Recognition of a putative gamma-glutamylcyclotransferase by a nanobody

The target is a putative gamma-glutamylcyclotransferase from a Poribacteria bacterium, possibly a single domain of the protein. The site combines helix, strand and loop, and mixes hydrophobic side chains with charged ones and exposed backbone.

Target sequence: MNLFVYGTLKDRGLIQSLLGRSLGDPSVATMPQCTTVISARGFPVIIPSENSSVEGVVWRGLTDQDFVILDKYEGCHVETPVYQRAKRKVIIDGKTEEVWVYLGTSMFIISIRKGSDERNIG

Starting nanobody: DVQLVESGGGVVQPGGSLRLSCVASGYEFYLLPVGWYRQAPGKEREKVAHINLGDRTDYADSAKGRFTISRDESKNTVYLQMNSLRPEDTAAYYCRARDHKINVDYWGQGTLVTVSS

Predicted structure:
Amino acid sequence: MNLFVYGTLKDRGLIQSLLGRSLGDPSVATMPQCTTVISARGFPVIIPSENSSVEGVVWRGLTDQDFVILDKYEGCHVETPVYQRAKRKVIIDGKTEEVWVYLGTSMFIISIRKGSDERNIG
Amino acid sequence: DVQLVESGGGVVQPGGSLRLSCVASGYEFYLLPVGWYRQAPGKEREKVAHINLGDRTDYADSAKGRFTISRDESKNTVYLQMNSLRPEDTAAYYCRARDHKINVDYWGQGTLVTVSS
């Protein structure tokens, strides 16, 4: 299984420390039709956007057990998660490939739009 | 913000046991690597034990075989079981969680452990 990352998990030292094993070289990749917003806690979160793309890397050869650990790191099972894990298409060397990605939940997207509306009111 | 509260410290005789608890509020504790540290009077703070997200553990040489770090996700709690305590274990014990996404350390206020006859 393969994973597109665009934040702290791009750091080889960090992701290998979390997983307790070495990974191969990542591939540079671009995810189309999305953008990043910065969460209240200061980390990037992918949300949909028709006119934007996000650059990142793809880690290859991940296992189900690796994703148990990474789902914890990304907080996918907490009461109000910021991230969910989904399959998306990315572009690597001009070719499309389907990979896993951690991207904003519907509730997170609603929360940032509500905050934006409140600023526009004031 | 994440807040950490240690408990379970006290006065115990040599050879005794204590179980320290670290409870997180405002955040899911199993999302972060957690370590126990201690500081004796006049000494530098030192790492005692660490537990990672995959529940891999690692210990200082002074703690190996006597101390066990563990996690209970349902209680949002990390424990340090301390057995065969010695006077040299007398210190303030601190819980530390590190959020690597934002490079922030969270520390508790500490709990005192005194080992004396």

All structures and outcomes here are a structural model's predictions, plausible but untested by experiment. Numbering runs sequentially along each chain and follows no antibody scheme.

In the starting binder's CDR1, Y27 rests against target R41, E28 against target V78, and L31 against target K72, G75 and V78. In CDR2, N52 and R56 hydrogen-bond to the target backbone around S17, and L53 meets target L18 and Y73. In CDR3, D99 pairs with target R41, H100 touches target L14, and I102 covers target G42. Binder K101 lies along target F43 and Y73 and forms a salt bridge with target E74, while framework E73 pairs with target K72. Each candidate is made from, and compared with, the best design so far, called the parent.

The first candidate carries L to F at positions 31 and 53. It ranks lower and is set aside. Binder F53 reaches the same target residues as leucine, L18 and Y73, while F31 trades target K72, G75 and V78 for H77. The rigid rings may fit less readily than leucine.

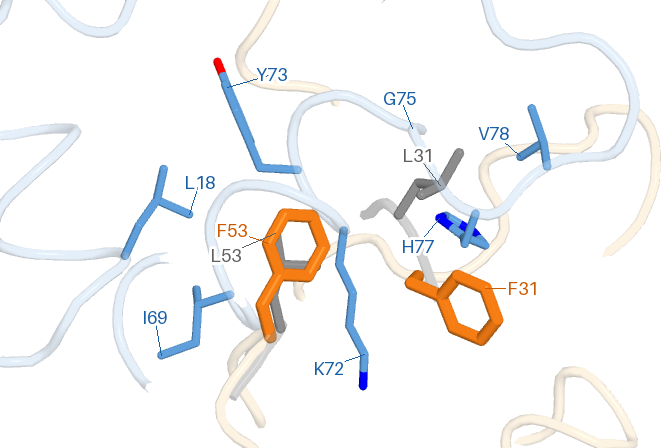
L to F at positions 31 and 53 near target L18, K72, Y73 and H77, with old side chains gray, new ones orange and target residues blue. Here and below, any dashes link polar atoms that lie close in one sampled model; the text counts only contacts that most of the models share.

Y to G at position 30 with L to V at position 53 ranks higher and becomes the parent. The tyrosine only grazes target H77 and V78, whereas glycine lies lightly along target K72 to G75. Binder V53 keeps target L18 and Y73 and adds I69. Binder L31 gains a backbone-to-backbone hydrogen bond with target K72, and binder F29 settles against target R41. Removing a bulky side chain probably lets CDR1 approach more closely, though either replacement could contribute.

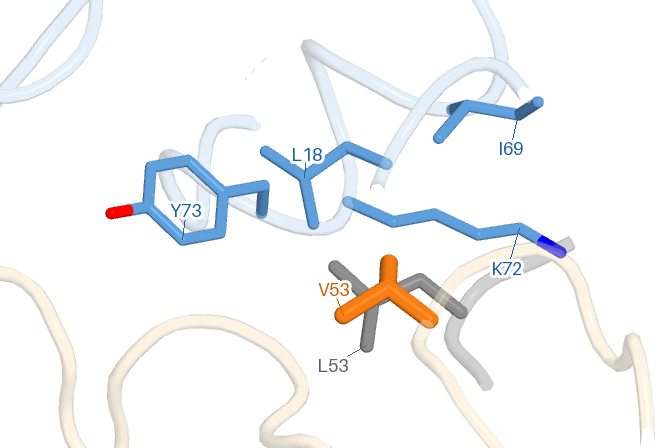
L to V at position 53 beside target L18, I69, K72 and Y73.

With G to S at position 30 and G to Q at position 54, the candidate ranks far lower. Both parent glycines skim the target, G54 of CDR2 doing so at target L18 and I69. The candidate cannot be placed reliably, so crowding by the added side chains is only a possible explanation.

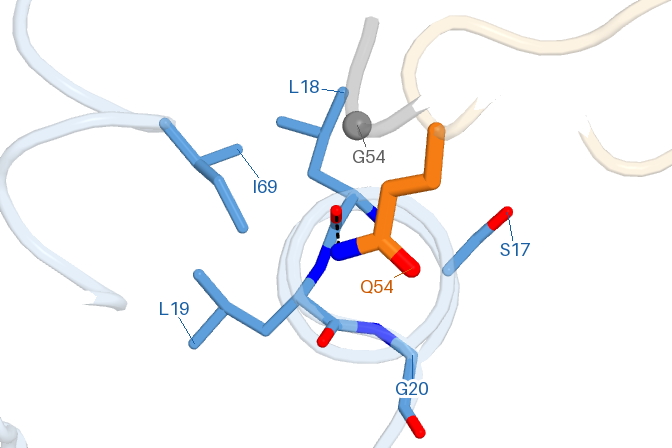
G to Q at position 54 near target S17, L18 and I69.

Combining G to R at position 30 with N to I at position 52 gives a candidate that greatly underperforms in silico. No dependable binding arrangement emerges. Arginine demands much more room than glycine, and isoleucine lacks the amide suited to bonding with the backbone of target S17. Either could be costly.

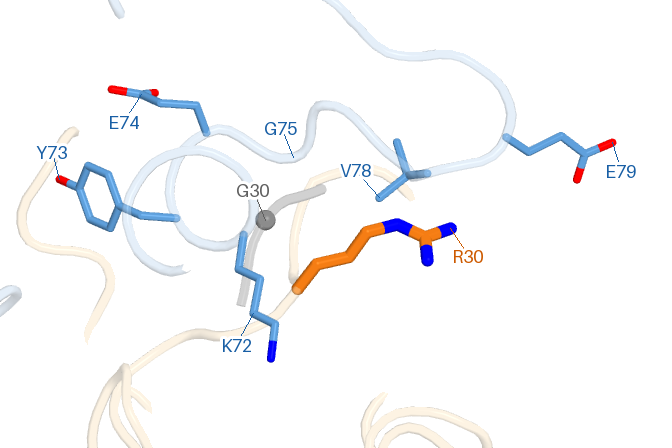
G to R at position 30, overlaid on the parent's pose near target K72 to G75.

The next candidate has F to Y at position 29 and V to T at position 104. It ranks far higher, and both replacements are carried forward. Where binder F29 leans on target R41 alone, Y29 also reaches target F43 and V82, and binder N52 gains a further hydrogen bond to target S17. A ring with a polar tip plausibly suits this partly charged, partly hydrophobic patch. Position 104 in CDR3 makes no lasting contact before or after, so the contacts point to the tyrosine without isolating it.

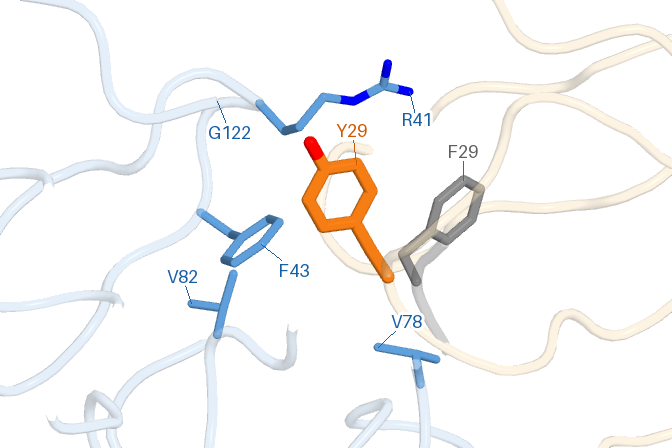
F to Y at position 29 beside target R41, F43 and V82.

Y to F at position 29 together with G to P at position 30 ranks far lower. Binder F29 merely brushes target R41 and V78, and P30 presses on target G75. Binder N52 loses its added bond and framework E73 its packing against target K72, although binder D99 regains a salt bridge to target R41. The missing hydroxyl and proline's restricted backbone could each unsettle the loop.

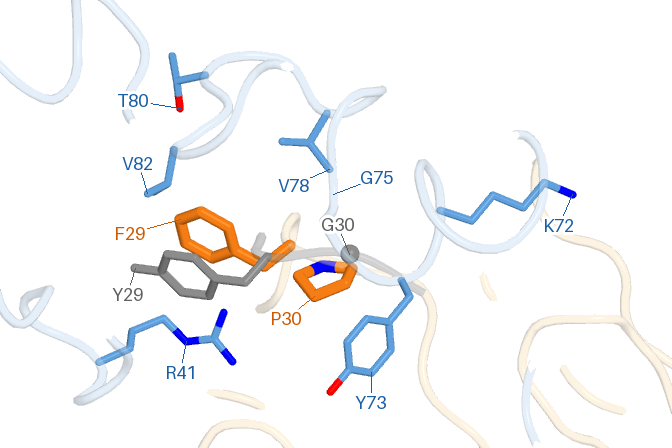
Y to F at position 29 and G to P at position 30 near target R41, G75 and V82.

A candidate bearing G to N at position 30 and V to Y at position 53 underperforms in silico by a wide margin. Binder N30 finds no stable partner, and Y53 retains target L18 and Y73 but gives up valine's contacts with I69 and K72. The backbone bonds from binder L31 to target K72 and from binder N52 to target S17 disappear, suggesting that the added bulk displaces both loops.

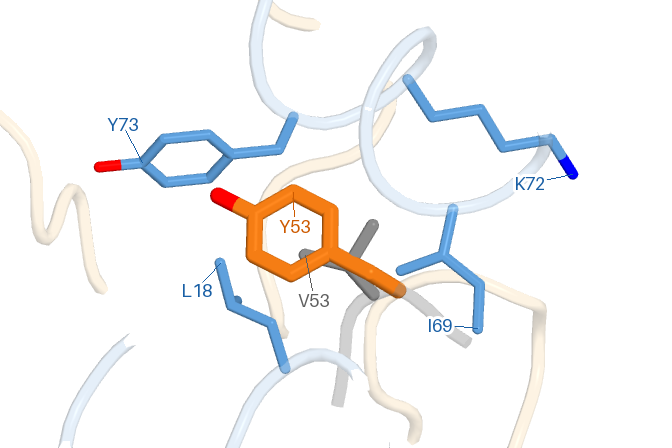
V to Y at position 53 beside target L18, I69, K72 and Y73.

G to I at position 30, paired with R to H at position 56, ranks far lower. Binder R56 hydrogen-bonds to the backbone of target S17, L18 and L19, whereas the shorter histidine keeps only the contact with target G20. Binder I30 does not engage the target, L31 loses its backbone bond, and Y29 leaves target R41 and V82. Arginine's reach and hydrogen-bond donors appear well matched to this exposed backbone.

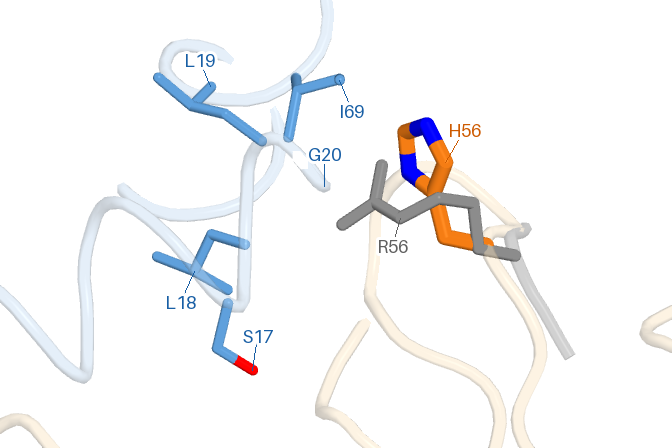
R to H at position 56 near target S17 to G20.

When Y to V at position 27 accompanies G to L at position 30, the design ranks far lower. Neither residue at binder position 27 holds a steady contact. Binder L30 sits against target G75, but its neighbor Y29 loses target R41, F43 and V82. A regained salt bridge from binder D99 to target R41 apparently cannot compensate.

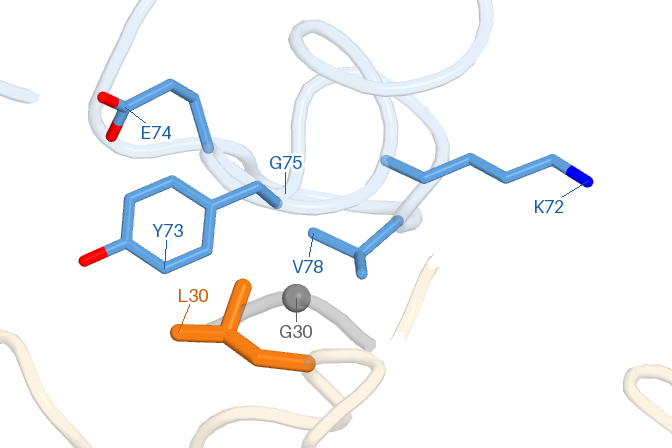
G to L at position 30 near target K72 to G75 and V78.

E to D at position 28 with I to V at position 102 outperforms the parent in silico and takes its place. Each replacement removes one carbon while preserving chemical character. Binder D28 grazes target V78 as glutamate does, and binder V102 keeps isoleucine's contacts with target G42 and F43. The contacts do not explain the gain.

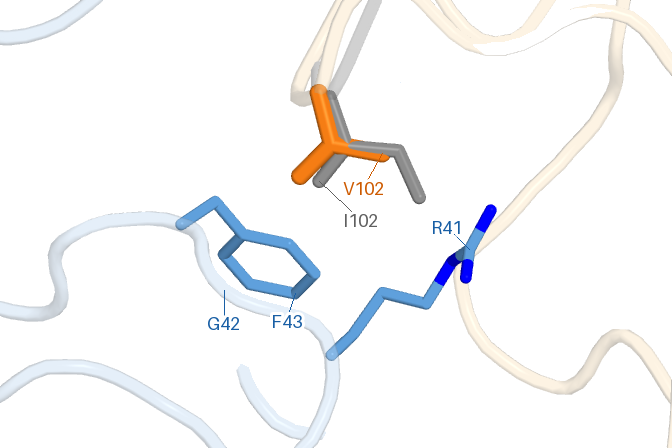
I to V at position 102 beside target R41, G42 and F43.

In CDR3, H to P at position 100 and Y to G at position 106 together rank far lower. Proline keeps target L14 and adds Y73. The parent's Y106, however, both lies against target R41 and hydrogen-bonds to it, and glycine can replace neither interaction. Binder N52 also loses a bond to target S17. These losses may be responsible, as may altered loop flexibility.

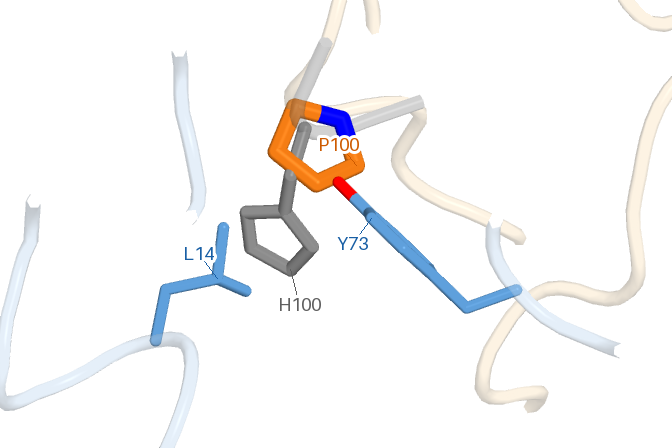
H to P at position 100 beside target L14 and Y73.

The candidate with Y to F at position 27 and T to N at position 104 ranks far lower. Binder Y27 only brushes target R41, F27 has no steady contact, and position 104 has none with either residue. Yet binder Y29 loses target V82, and binder N52 loses a bond to target S17. An indirect effect on loop shape is possible, but the local contacts offer little explanation.

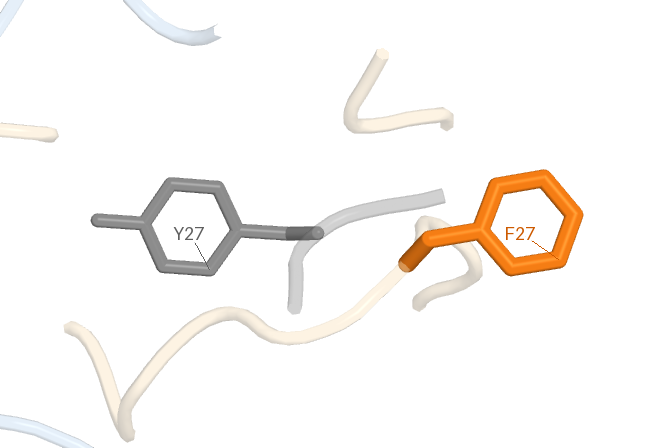
Y to F at position 27, with the parent overlaid on the candidate's pose and no target residue close enough to draw.

Y to L at position 29 plus R to Y at position 56 underperforms heavily in silico. The binder's placement becomes uncertain. The replacements remove the ring that spans target R41, F43 and V82 and the arginine that bonds to the backbone of target S17 and L18, so their effects cannot be separated.

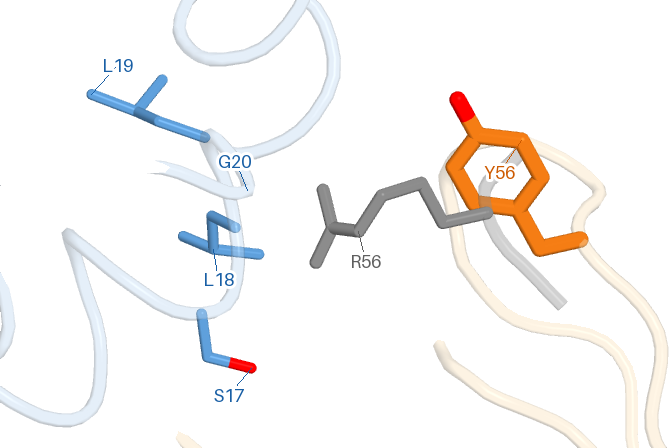
R to Y at position 56 near target S17 to G20.

With G to H at position 30 and D to Y at position 99, the candidate ranks far lower. It has no trustworthy pose. Histidine may crowd the surface that glycine skims, and tyrosine lacks the negative charge with which binder D99 pairs with target R41.

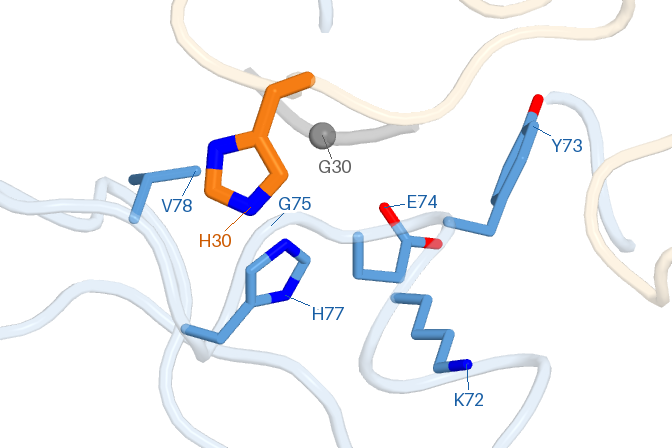
G to H at position 30, overlaid on the parent's pose near target K72 to G75, H77 and V78.

Introducing Y to W at position 29 and K to W at position 101 yields a far lower rank. The complex is too uncertain to show new contacts. In the parent, K101 lays its hydrocarbon chain along target F43 and Y73, hydrogen-bonds to the Y73 backbone and pairs with target E74. Tryptophan cannot offer that combination of slenderness and charge, and it may also be too large at position 29.

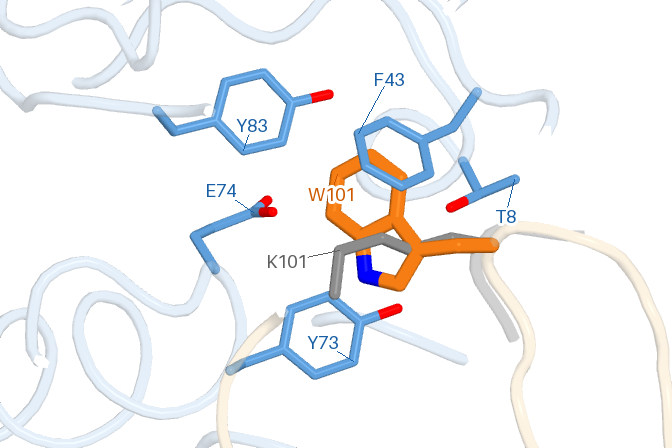
K to W at position 101, overlaid on the parent's pose among target F43, Y73, E74 and Y83.

Y to M at position 29 alongside H to F at position 100 greatly underperforms in silico. No reliable docking is found. Flexible methionine may substitute poorly for a flat ring against target R41, while phenylalanine removes histidine's polarity beside target L14.

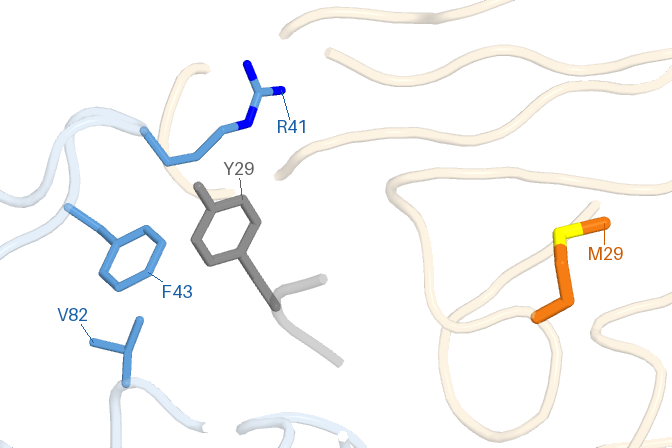
Y to M at position 29, overlaid on the parent's pose beside target R41, F43 and V82.

A candidate with L to A at position 31 and R to L at position 56 ranks far lower. Alanine preserves both the packing and the backbone bond with target K72. Binder L56 loses arginine's bonds to target S17 and L18 and scarcely reaches G20. Binder N52 trades a bond to target S17 for one to the L18 backbone, and binder Y29 loses target V82. The contacts implicate position 56 more than position 31.

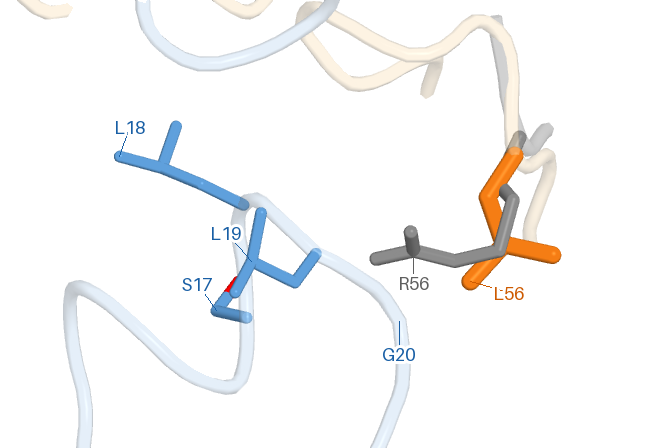
R to L at position 56 near target S17 to G20.

Y to F at position 29 with V to I at position 102 ranks far lower. Binder F29 holds none of tyrosine's contacts with target R41, F43 and V82, and binder I102 keeps target G42 but loses F43. As in earlier candidates, phenylalanine engages less of this patch, which suggests a role for the hydroxyl even though no hydrogen bond from it to the target is seen.

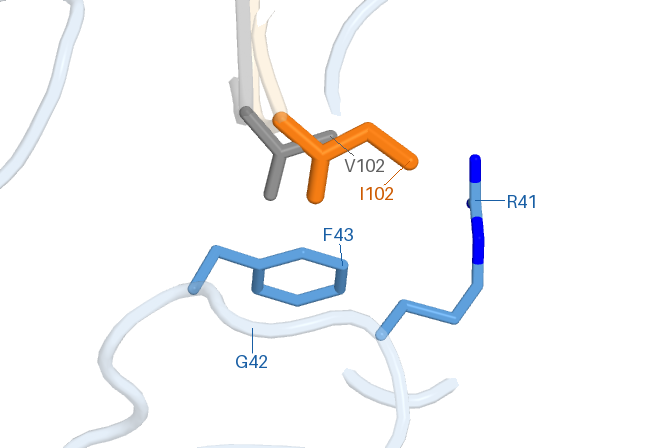
V to I at position 102 beside target R41, G42 and F43.

The best design overall carries E to D at position 28, F to Y at position 29, Y to G at position 30, L to V at position 53, I to V at position 102 and V to T at position 104. It ranks far higher than the starting nanobody, and its interface is predicted with confidence.

Final nanobody: DVQLVESGGGVVQPGGSLRLSCVASGYDYGLLPVGWYRQAPGKEREKVAHINVGDRTDYADSAKGRFTISRDESKNTVYLQMNSLRPEDTAAYYCRARDHKVNTDYWGQGTLVTVSS

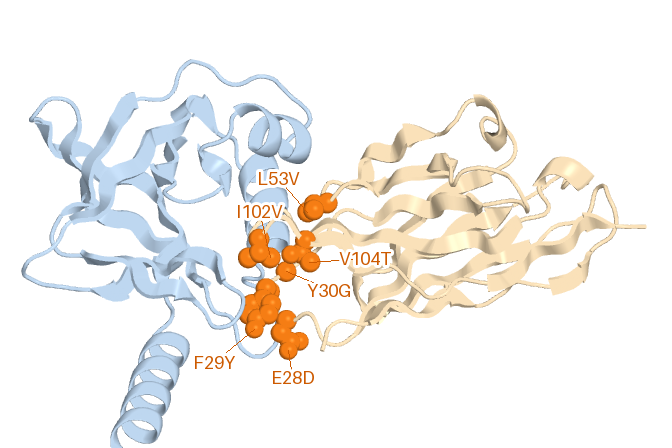
The final complex, with the target pale blue, the binder pale orange and side chains that differ from the start as orange spheres.

Against this target, the predictions favor a CDR1 that lies close to the surface, with tyrosine at position 29 across target R41, F43 and V82, glycine at position 30, and the backbone of position 31 bonded to target K72. In CDR2 they favor a compact valine at position 53 against target L18, I69 and Y73, flanked by N52 and R56 as hydrogen-bond partners for the backbone around target S17. The favored CDR3 meets target R41 with D99 and Y106, target E74 with K101, target L14 with H100, and target G42 and F43 with a small hydrophobic V102. Framework E73 complements target K72.

The predictions disfavor side chains at binder position 30, aromatic rings at position 53, and the loss of Y29, R56 or the charged CDR3 residues. Even positions 27 and 104, which make little or no contact, cannot be assumed free to vary. Because every candidate carries paired replacements, each single-position preference remains an inference, best supported where it recurs, at positions 29, 30 and 56.